The target is a bacterial YdeI/OmpD-associated family protein.

Target sequence: MPGNVKAALAKRELMETFRARPDYQQNDYLKWIALAVGPAAKDKRLQQMLEELETGGLFKGEPWTPPTPVTRATSKP

Starting antibody Fv, with heavy (HC) and light (LC) chains each numbered sequentially: VH: EVKLLESGPGLVQPSQTLSLTCTVSGFSLTEYGVSWVRQPPGKGLEWIAAIYPLGLTVYNSALKSRLSINRDTSKSQVFLKMNSLQTEDTAIYFCTRELYGGGLGYWGPGTMVTVSS VL: DIQMTQSPPSLSASLGDKVTITCQASQDINKFLAWYQQKPGKAPRQLIRYTSRLALGTPSRFSGSGSGRDFSFSISNVASEDIASYYCLQYFFLYTFGAGTKLEIK

Folding the sequences together gives this model.
């Protein structure tokens, strides 16, 4: 995890919220921020991730609902 | 000092549209989200809508078809509209600032809205 | 949507008692649960967030515990200023309050 992303999550008290997302979303968010061209675009994606983590209902602009596991942890996104 | 203040019409008739304003100070709407929460007299709290620093809006699913939340960041104001009012919409309406890490921290004093013919 | 079932709806306690309020979520919400106090005629105040983290200014006689779906809130050494309604709030996915618990002192 890049240092500036880690610092932003800690400042907003969102590290636990980030770690509660499925592994594929954690990895996709970090890749998505890193792939943005230029510092302004990277910051815009970082701020969007932070806001989506705050709501719990979005992933990279798309609606997302946490899965409701009933039995085993075999659910896939 | 963080402050929020609700204003609204007080008394409205069924089928009309409710318009509420939350005026904030001590923080920027580009830094923190604002939610609306209502409480019918003698009853519990119900979260109804939020608007976030980038302009993202979210709504209580049971009310979403009747709600609209907007803002004017330059005036430090958040607006709530609710269409097709019914007597069950009678409540105190609070605006409240989001906390870092989620949850609701700073609250206005609330404004009473009575829906009656 | 996530539903929150709060128990009991009301409590009557003597000064100095310990009281416990519970909330159950309809699904796993990790530890993303807060507790609010509302005194009559006032706006709510956050006492606890992230299950057990006391908000600034919350007396240490208030406590919270739990994880997943089952959560508890306790007041040790109940005092007269604790007359209020208490609500849990899940903030894992949007916001849902419990129905509330009214605490009265006999």
């Amino acid at each position: 995890m890049p240092g500036n992303v880690k610092a932003a999550l800690a400042k907003r008290e969102l590290m636990e919220t980030f770690r509660a997302r499925p592994d594929y979303q954690q990895n996709d968010y970090l890749k998505w921020i890193a792939l943005a061209v230029g510092p302004a675009a990277k910051d815009k994606r970082l701020q969007q991730m932070l806001e989506e983590l705050e709501t719990g209902g979005l992933f990279k602009g798309e609606p997302w609902t946490p899965p409701t596991p009933v039995t085993r942890a075999t659910s896939k996104p | 000092e963080v402050k929020l203040l609700e204003s609204g019409p007080g008394l409205v008739q069924p089928s009309q549209t409710l318009s509420l304003t939350c005026t904030v100070s001590g923080f920027s709407l580009t830094e923190y989200g604002v939610s609306w929460v209502r409480q019918p007299p003698g009853k519990g709290l119900e979260w109804i809508a939020a608007i976030y620093p980038l302009g993202l809006t979210v709504y209580n699913s049971a009310l979403k078809s009747r709600l609209s939340i907007n803002r004017d960041t330059s005036k430090s104001q958040v607006f709530l509209k609710m269409n097709s009012l019914q007597t069950e919409d009678t409540a105190i309406y609070f605006c409240t600032r989001e906390l870092y890490g989620g949850g609701l921290g700073y609250w206005g004093p609330g404004t009473m809205v009575t829906v009656s013919s | 949507d996530i539903q929150m079932t709060q128990s009991p709806p009301s409590l009557s306690a003597s000064l100095g008692d310990k009281v416990t309020i519970t909330c159950q979520a309809s699904q796993d919400i990790n530890k993303f649960l807060a507790w609010y106090q509302q005194k009559p005629g006032k706006a709510p105040r956050q006492l606890i967030r992230y299950t057990s983290r006391l908000a600034l200014g919350t007396p240490s006689r208030f406590s919270g515990s739990g994880s997943g779906r089952d959560f508890s809130f306790s007041i040790s050494n109940v005092a007269s200023e604790d007359i209020a309604s208490y609500y849990c709030l899940q903030y894992f996915f949007l916001y849902t309050f419990g129905a509330g618990t009214k605490l009265e002192i006999k």

Every structure and binding effect here comes from a prediction model, so each is a plausible guess rather than a measurement.

## LC positions 32 and 93

We change LC phenylalanines 32 and 93 both to serine, and computed binding goes down sharply. In the parent, our best design so far, Phe32 rests against target Glu16, Thr17 and Ala20, while Phe93 covers the target loop at Gly56, Gly57, Thr65 and Pro66. The variant cannot be placed reliably, probably because so much packing surface is gone, though we cannot divide the blame.

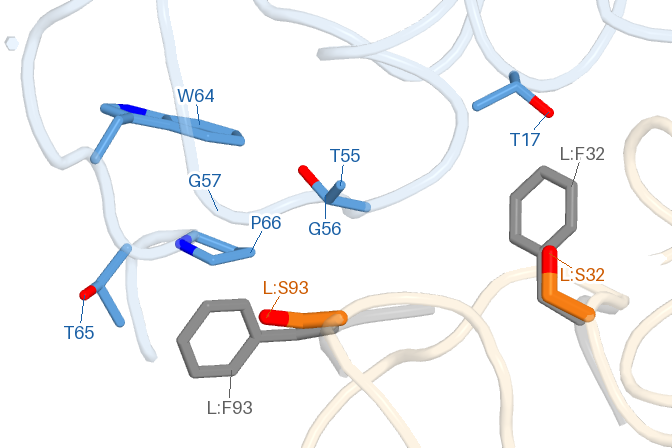
LC serines 32 and 93, overlaid on the parent's pose near target Thr17 and Pro66, with old side chains gray, new ones orange and target residues blue. In every panel, a dashed line is a polar contact in that particular model; only those that persist from model to model count as bonds in the text.

## HC position 101

HC glycine 101 to asparagine gives a predicted loss. The glycine hydrogen-bonds to target Arg12, backbone to backbone, and the variant's pose is uncertain. A side chain may hinder that close approach.

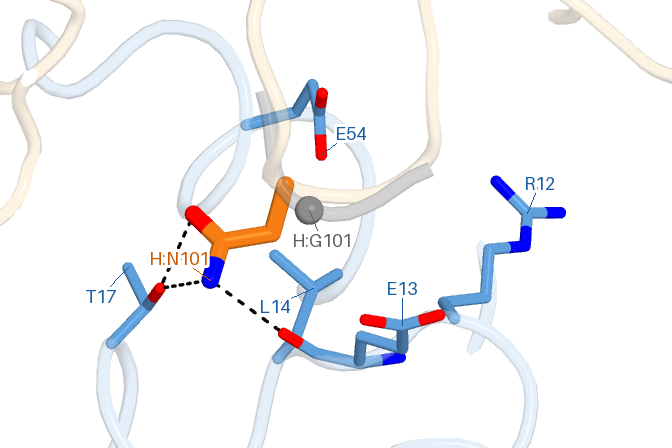
HC glycine 101 to asparagine, near target Arg12 and Glu13.

## HC position 52

HC tyrosine 52 to asparagine is predicted to destabilize the complex. The tyrosine lies across target Glu51, Glu54 and Thr55. We get no dependable pose with asparagine, which is presumably too small to cover that stretch of helix.

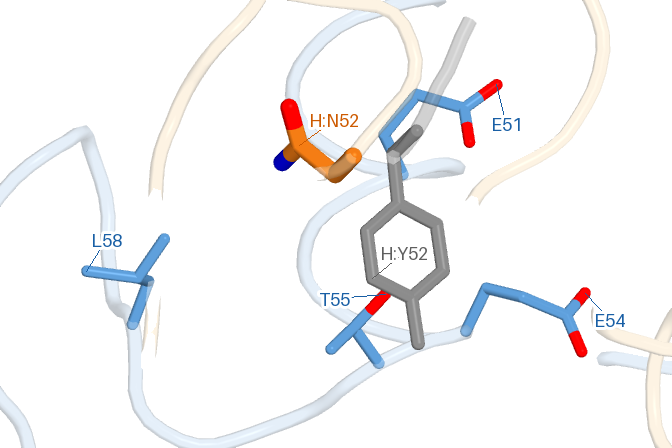
HC tyrosine 52 to asparagine, beside target Glu51, Glu54 and Thr55.

## HC 56 and LC 94

Now we pair HC leucine 56 to threonine with LC leucine 94 to phenylalanine, and computed binding goes up. HC Leu56 packs against target Glu51 and Leu58, whereas threonine hydrogen-bonds to Glu51 through both side chain and backbone. LC Phe94 keeps the backbone bond to target Thr55 and adds packing on Gly57, although LC Phe93 loses touch with target Gly56. Either substitution could be responsible, and both enter the parent.

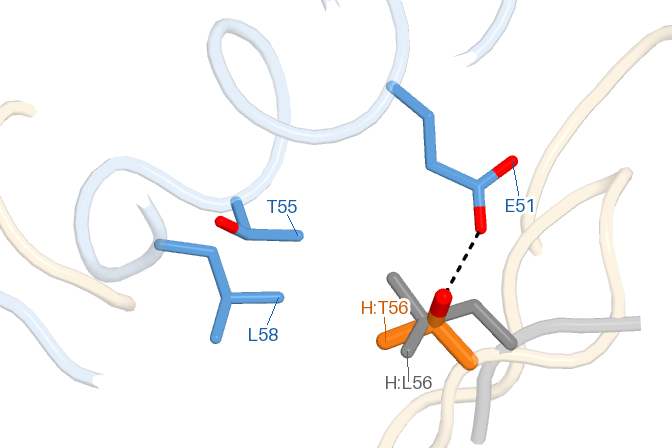
HC leucine 56 to threonine, near target Glu51 and Leu58.

## LC position 92

With LC phenylalanine 92 to serine, we see a predicted loss. The ring sits against target Pro66, while serine only grazes target Gly56. Aromatic rings pair well with proline, and that pairing is probably what we miss.

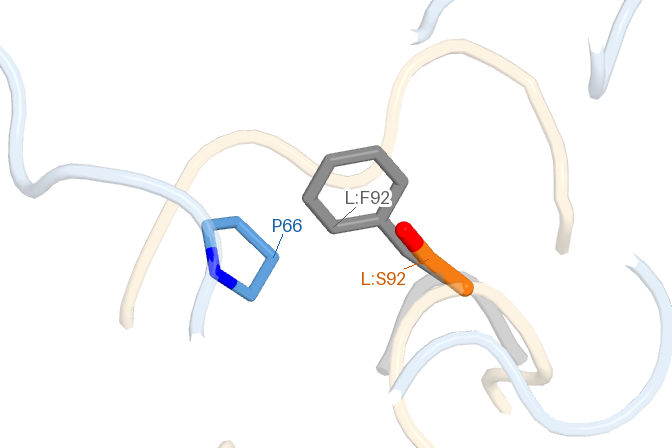
LC phenylalanine 92 to serine, beside target Pro66.

## LC position 32

LC phenylalanine 32 to leucine sends computed binding down. Leucine holds on to target Thr17 but gives up Glu16 and Ala20. LC Asn30 and Phe92 now reach target Ala20, while HC Leu54 loses target Gln48. Being hydrophobic seems insufficient here without the ring's breadth.

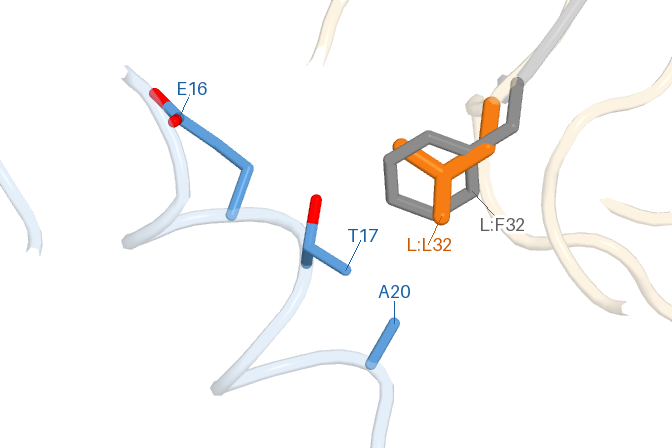
LC phenylalanine 32 to leucine, facing target Glu16, Thr17 and Ala20.

## HC position 98

HC glutamate 98 to arginine brings a large predicted gain. The glutamate sits close to target Glu54, negative against negative. Arginine packs against that same residue and forms a salt bridge, so repulsion apparently becomes attraction. This variant is our new parent.

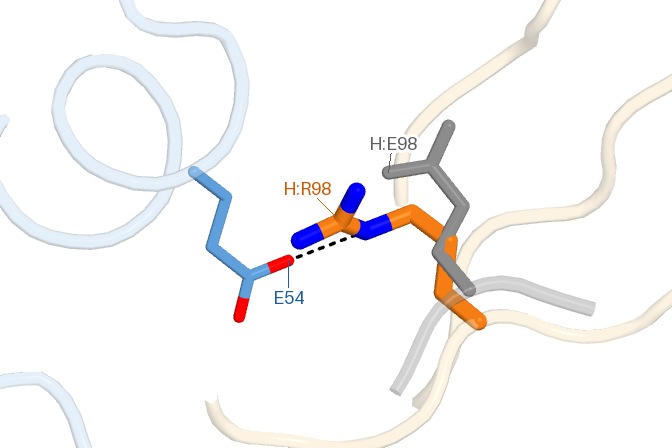
HC glutamate 98 to arginine, next to target Glu54.

## LC position 93

After LC phenylalanine 93 to glutamine, computed binding is essentially unchanged. Glutamine gives up the ring's packing on target Thr65 and Pro66, but lies against Gly56 and Gly57 and hydrogen-bonds to the backbone of Gly56 and Trp64. It looks like an even trade, and the parent keeps phenylalanine.

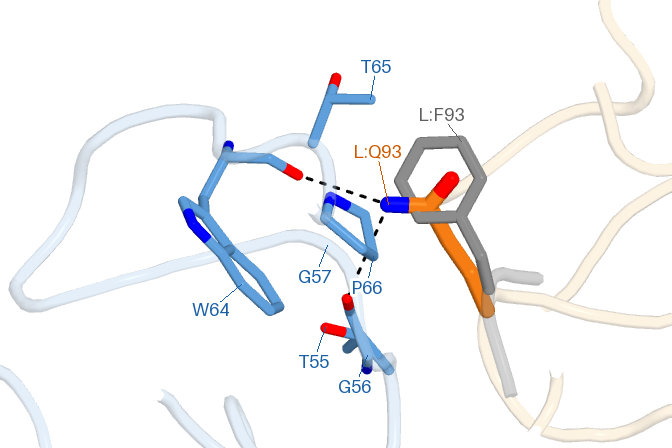
LC phenylalanine 93 to glutamine, by target Gly56, Trp64 and Pro66.

## HC position 52 again

HC tyrosine 52 to serine is predicted to destabilize the complex greatly. Serine hydrogen-bonds to target Glu51, but the ring's packing disappears. HC Thr56 also loses its backbone bond and packing with target Glu51, and LC Arg53 its salt bridge to target Glu13. As with asparagine, a small polar group seems a poor replacement for the ring.

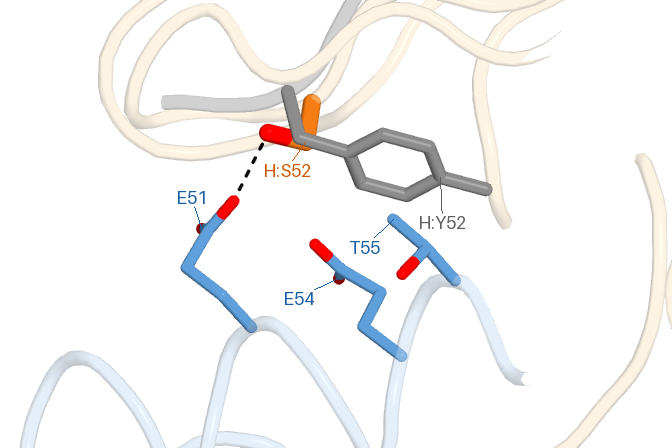
HC tyrosine 52 to serine, beside target Glu51, Glu54 and Thr55.

## HC position 54

For HC leucine 54 to asparagine, the predicted loss is large. Leucine packs against target Gln47 and Glu51, and its backbone hydrogen-bonds to Glu51. The variant has no trustworthy pose, but we can infer that even these polar target residues offer carbon surface that suits leucine.

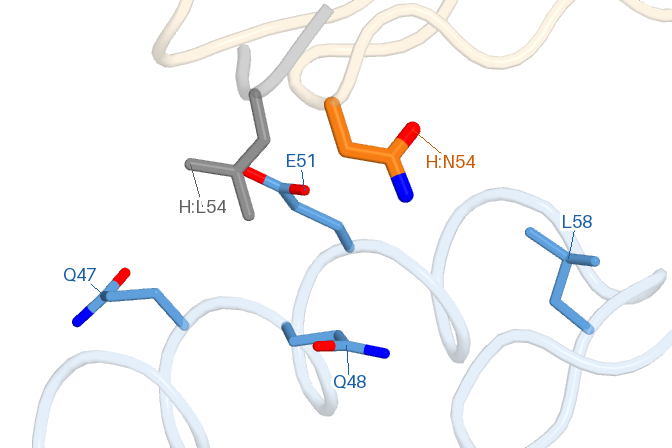
HC leucine 54 to asparagine, near target Gln47 and Glu51.

## HC 101 and LC 32

We combine HC glycine 101 to tyrosine with LC phenylalanine 32 to histidine, and computed binding goes down steeply. HC Tyr101 leans on target Glu13 and lacks glycine's backbone bond to Arg12. LC His32 packs and hydrogen-bonds with target Thr17, but leaves Glu16 and Ala20. Elsewhere, HC Thr56 loosens from target Glu51, and LC Arg53 loses a salt bridge to target Glu16. Either substitution may contribute.

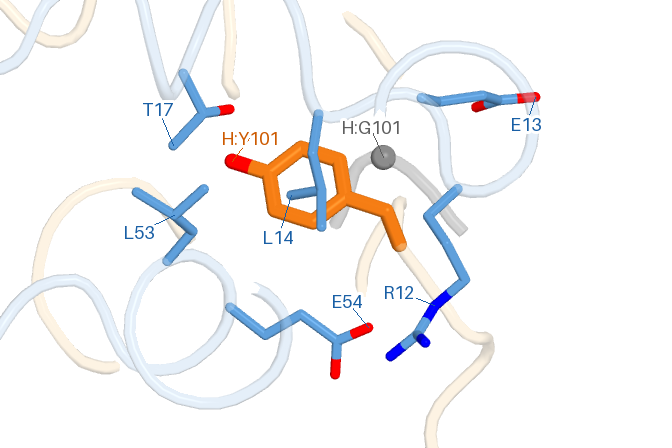
HC glycine 101 to tyrosine, near target Arg12 and Glu13.

## HC position 33

HC glycine 33 to alanine is predicted to stabilize the complex, and we carry it forward. Neither residue steadily touches the target, and LC Arg53 loses its salt bridge to target Glu13, so the contacts do not explain this. Perhaps alanine makes its loop less flexible.

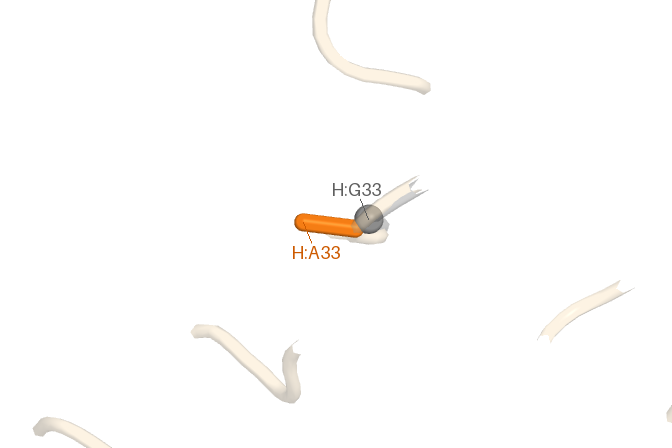
HC glycine 33 to alanine, with no target residue close enough to draw.

## LC positions 30 and 55

Together, LC asparagine 30 to histidine and LC alanine 55 to glutamate yield a predicted gain. Histidine packs against target Ala20, which asparagine only brushes, while position 55 makes no lasting contact in either form. HC Val58 gains packing on target Thr55, and LC Arg53 switches its salt bridge from target Glu16 to Glu13. We cannot separate the two substitutions, and both join the parent.

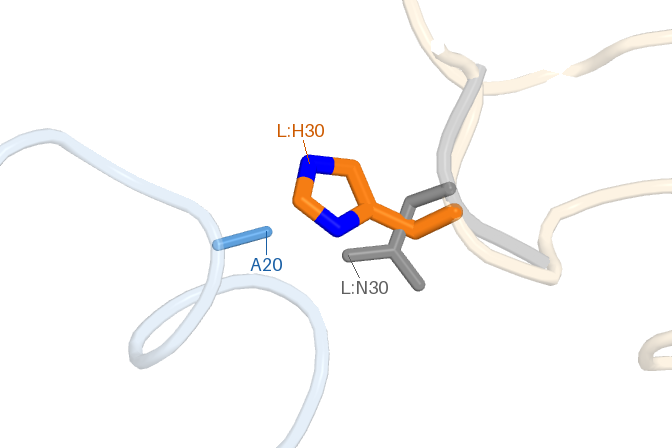
LC asparagine 30 to histidine, beside target Ala20.

## HC positions 54 and 98

HC leucine 54 to tyrosine, with HC arginine 98 to lysine, takes computed binding down. Tyrosine preserves leucine's contacts with target Gln47 and Glu51. Lysine keeps the positive charge but hardly reaches target Glu54, and the salt bridge is gone. That makes the shorter lysine a suspect, though tyrosine is not cleared.

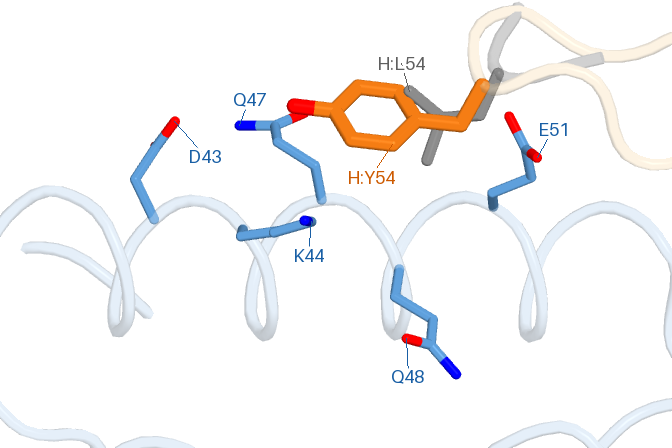
HC leucine 54 to tyrosine, near target Gln47 and Glu51.

## HC position 54 again

HC leucine 54 to histidine is predicted to destabilize the complex. Histidine retains leucine's contacts and adds a hydrogen bond to target Glu51, but HC Thr56 loses its backbone bond and packing there. The added bond may come at its neighbour's expense.

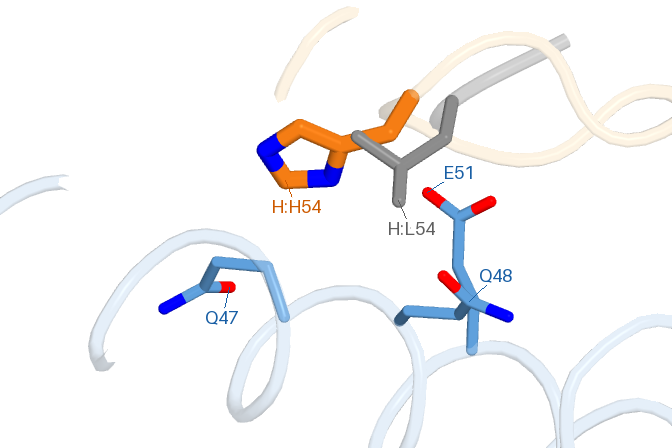
HC leucine 54 to histidine, near target Gln47, Gln48 and Glu51.

## HC positions 53 and 100

HC proline 53 to valine, with HC tyrosine 100 to phenylalanine, leaves computed binding about level. Proline skims target Glu51 and Glu54, while valine's backbone hydrogen-bonds to Glu51. Phenylalanine keeps tyrosine's packing on target Arg12 and extends to Glu13. These extra contacts bring no clear predicted gain, so the parent stays.

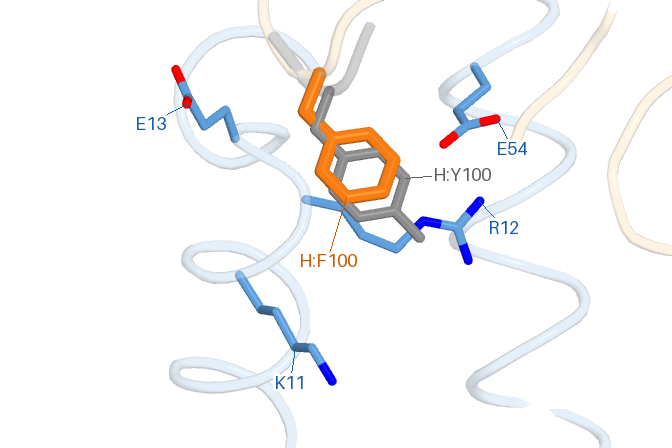
HC tyrosine 100 to phenylalanine, near target Arg12 and Glu13.

## What this target asks of a binder

The best design overall carries HC Ala33, Thr56 and Arg98 with LC His30, Glu55 and Phe94. Its modelled interface is confident, and its predicted gain over the start is large.

Final sequence: VH: EVKLLESGPGLVQPSQTLSLTCTVSGFSLTEYAVSWVRQPPGKGLEWIAAIYPLGTTVYNSALKSRLSINRDTSKSQVFLKMNSLQTEDTAIYFCTRRLYGGGLGYWGPGTMVTVSS VL: DIQMTQSPPSLSASLGDKVTITCQASQDIHKFLAWYQQKPGKAPRQLIRYTSRLELGTPSRFSGSGSGRDFSFSISNVASEDIASYYCLQYFFFYTFGAGTKLEIK

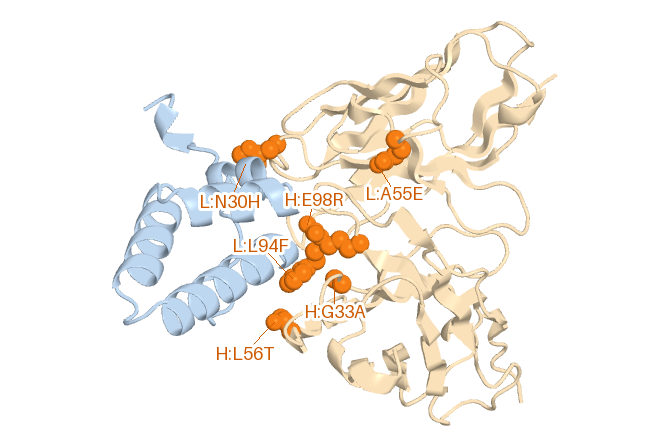
The final complex, with the target pale blue, the binder pale orange and side chains that differ from the start as orange spheres.

At the target helix bearing Glu51 and Glu54, the predictions favor arginine at HC 98 for the salt bridge, tyrosine at HC 52 for broad packing, and leucine at HC 54. Hydrogen-bonding threonine at HC 56 is favored in combination with LC Phe94.

Along target Arg12 to Ala20, they favor phenylalanine at LC 32 and glycine at HC 101, although that glycine's backbone bond is not evident in the final model. A ring at HC 100 covers target Arg12, and LC Arg49 and Arg53, never varied, pair with target Glu13. At the target loop, phenylalanine suits LC 92, while LC 93 accepts either phenylalanine or glutamine.

The predictions argue against placing a negative charge beside target Glu54, enlarging HC Gly101, or trading the packing at HC 52, HC 54 or LC 92 for small polar side chains.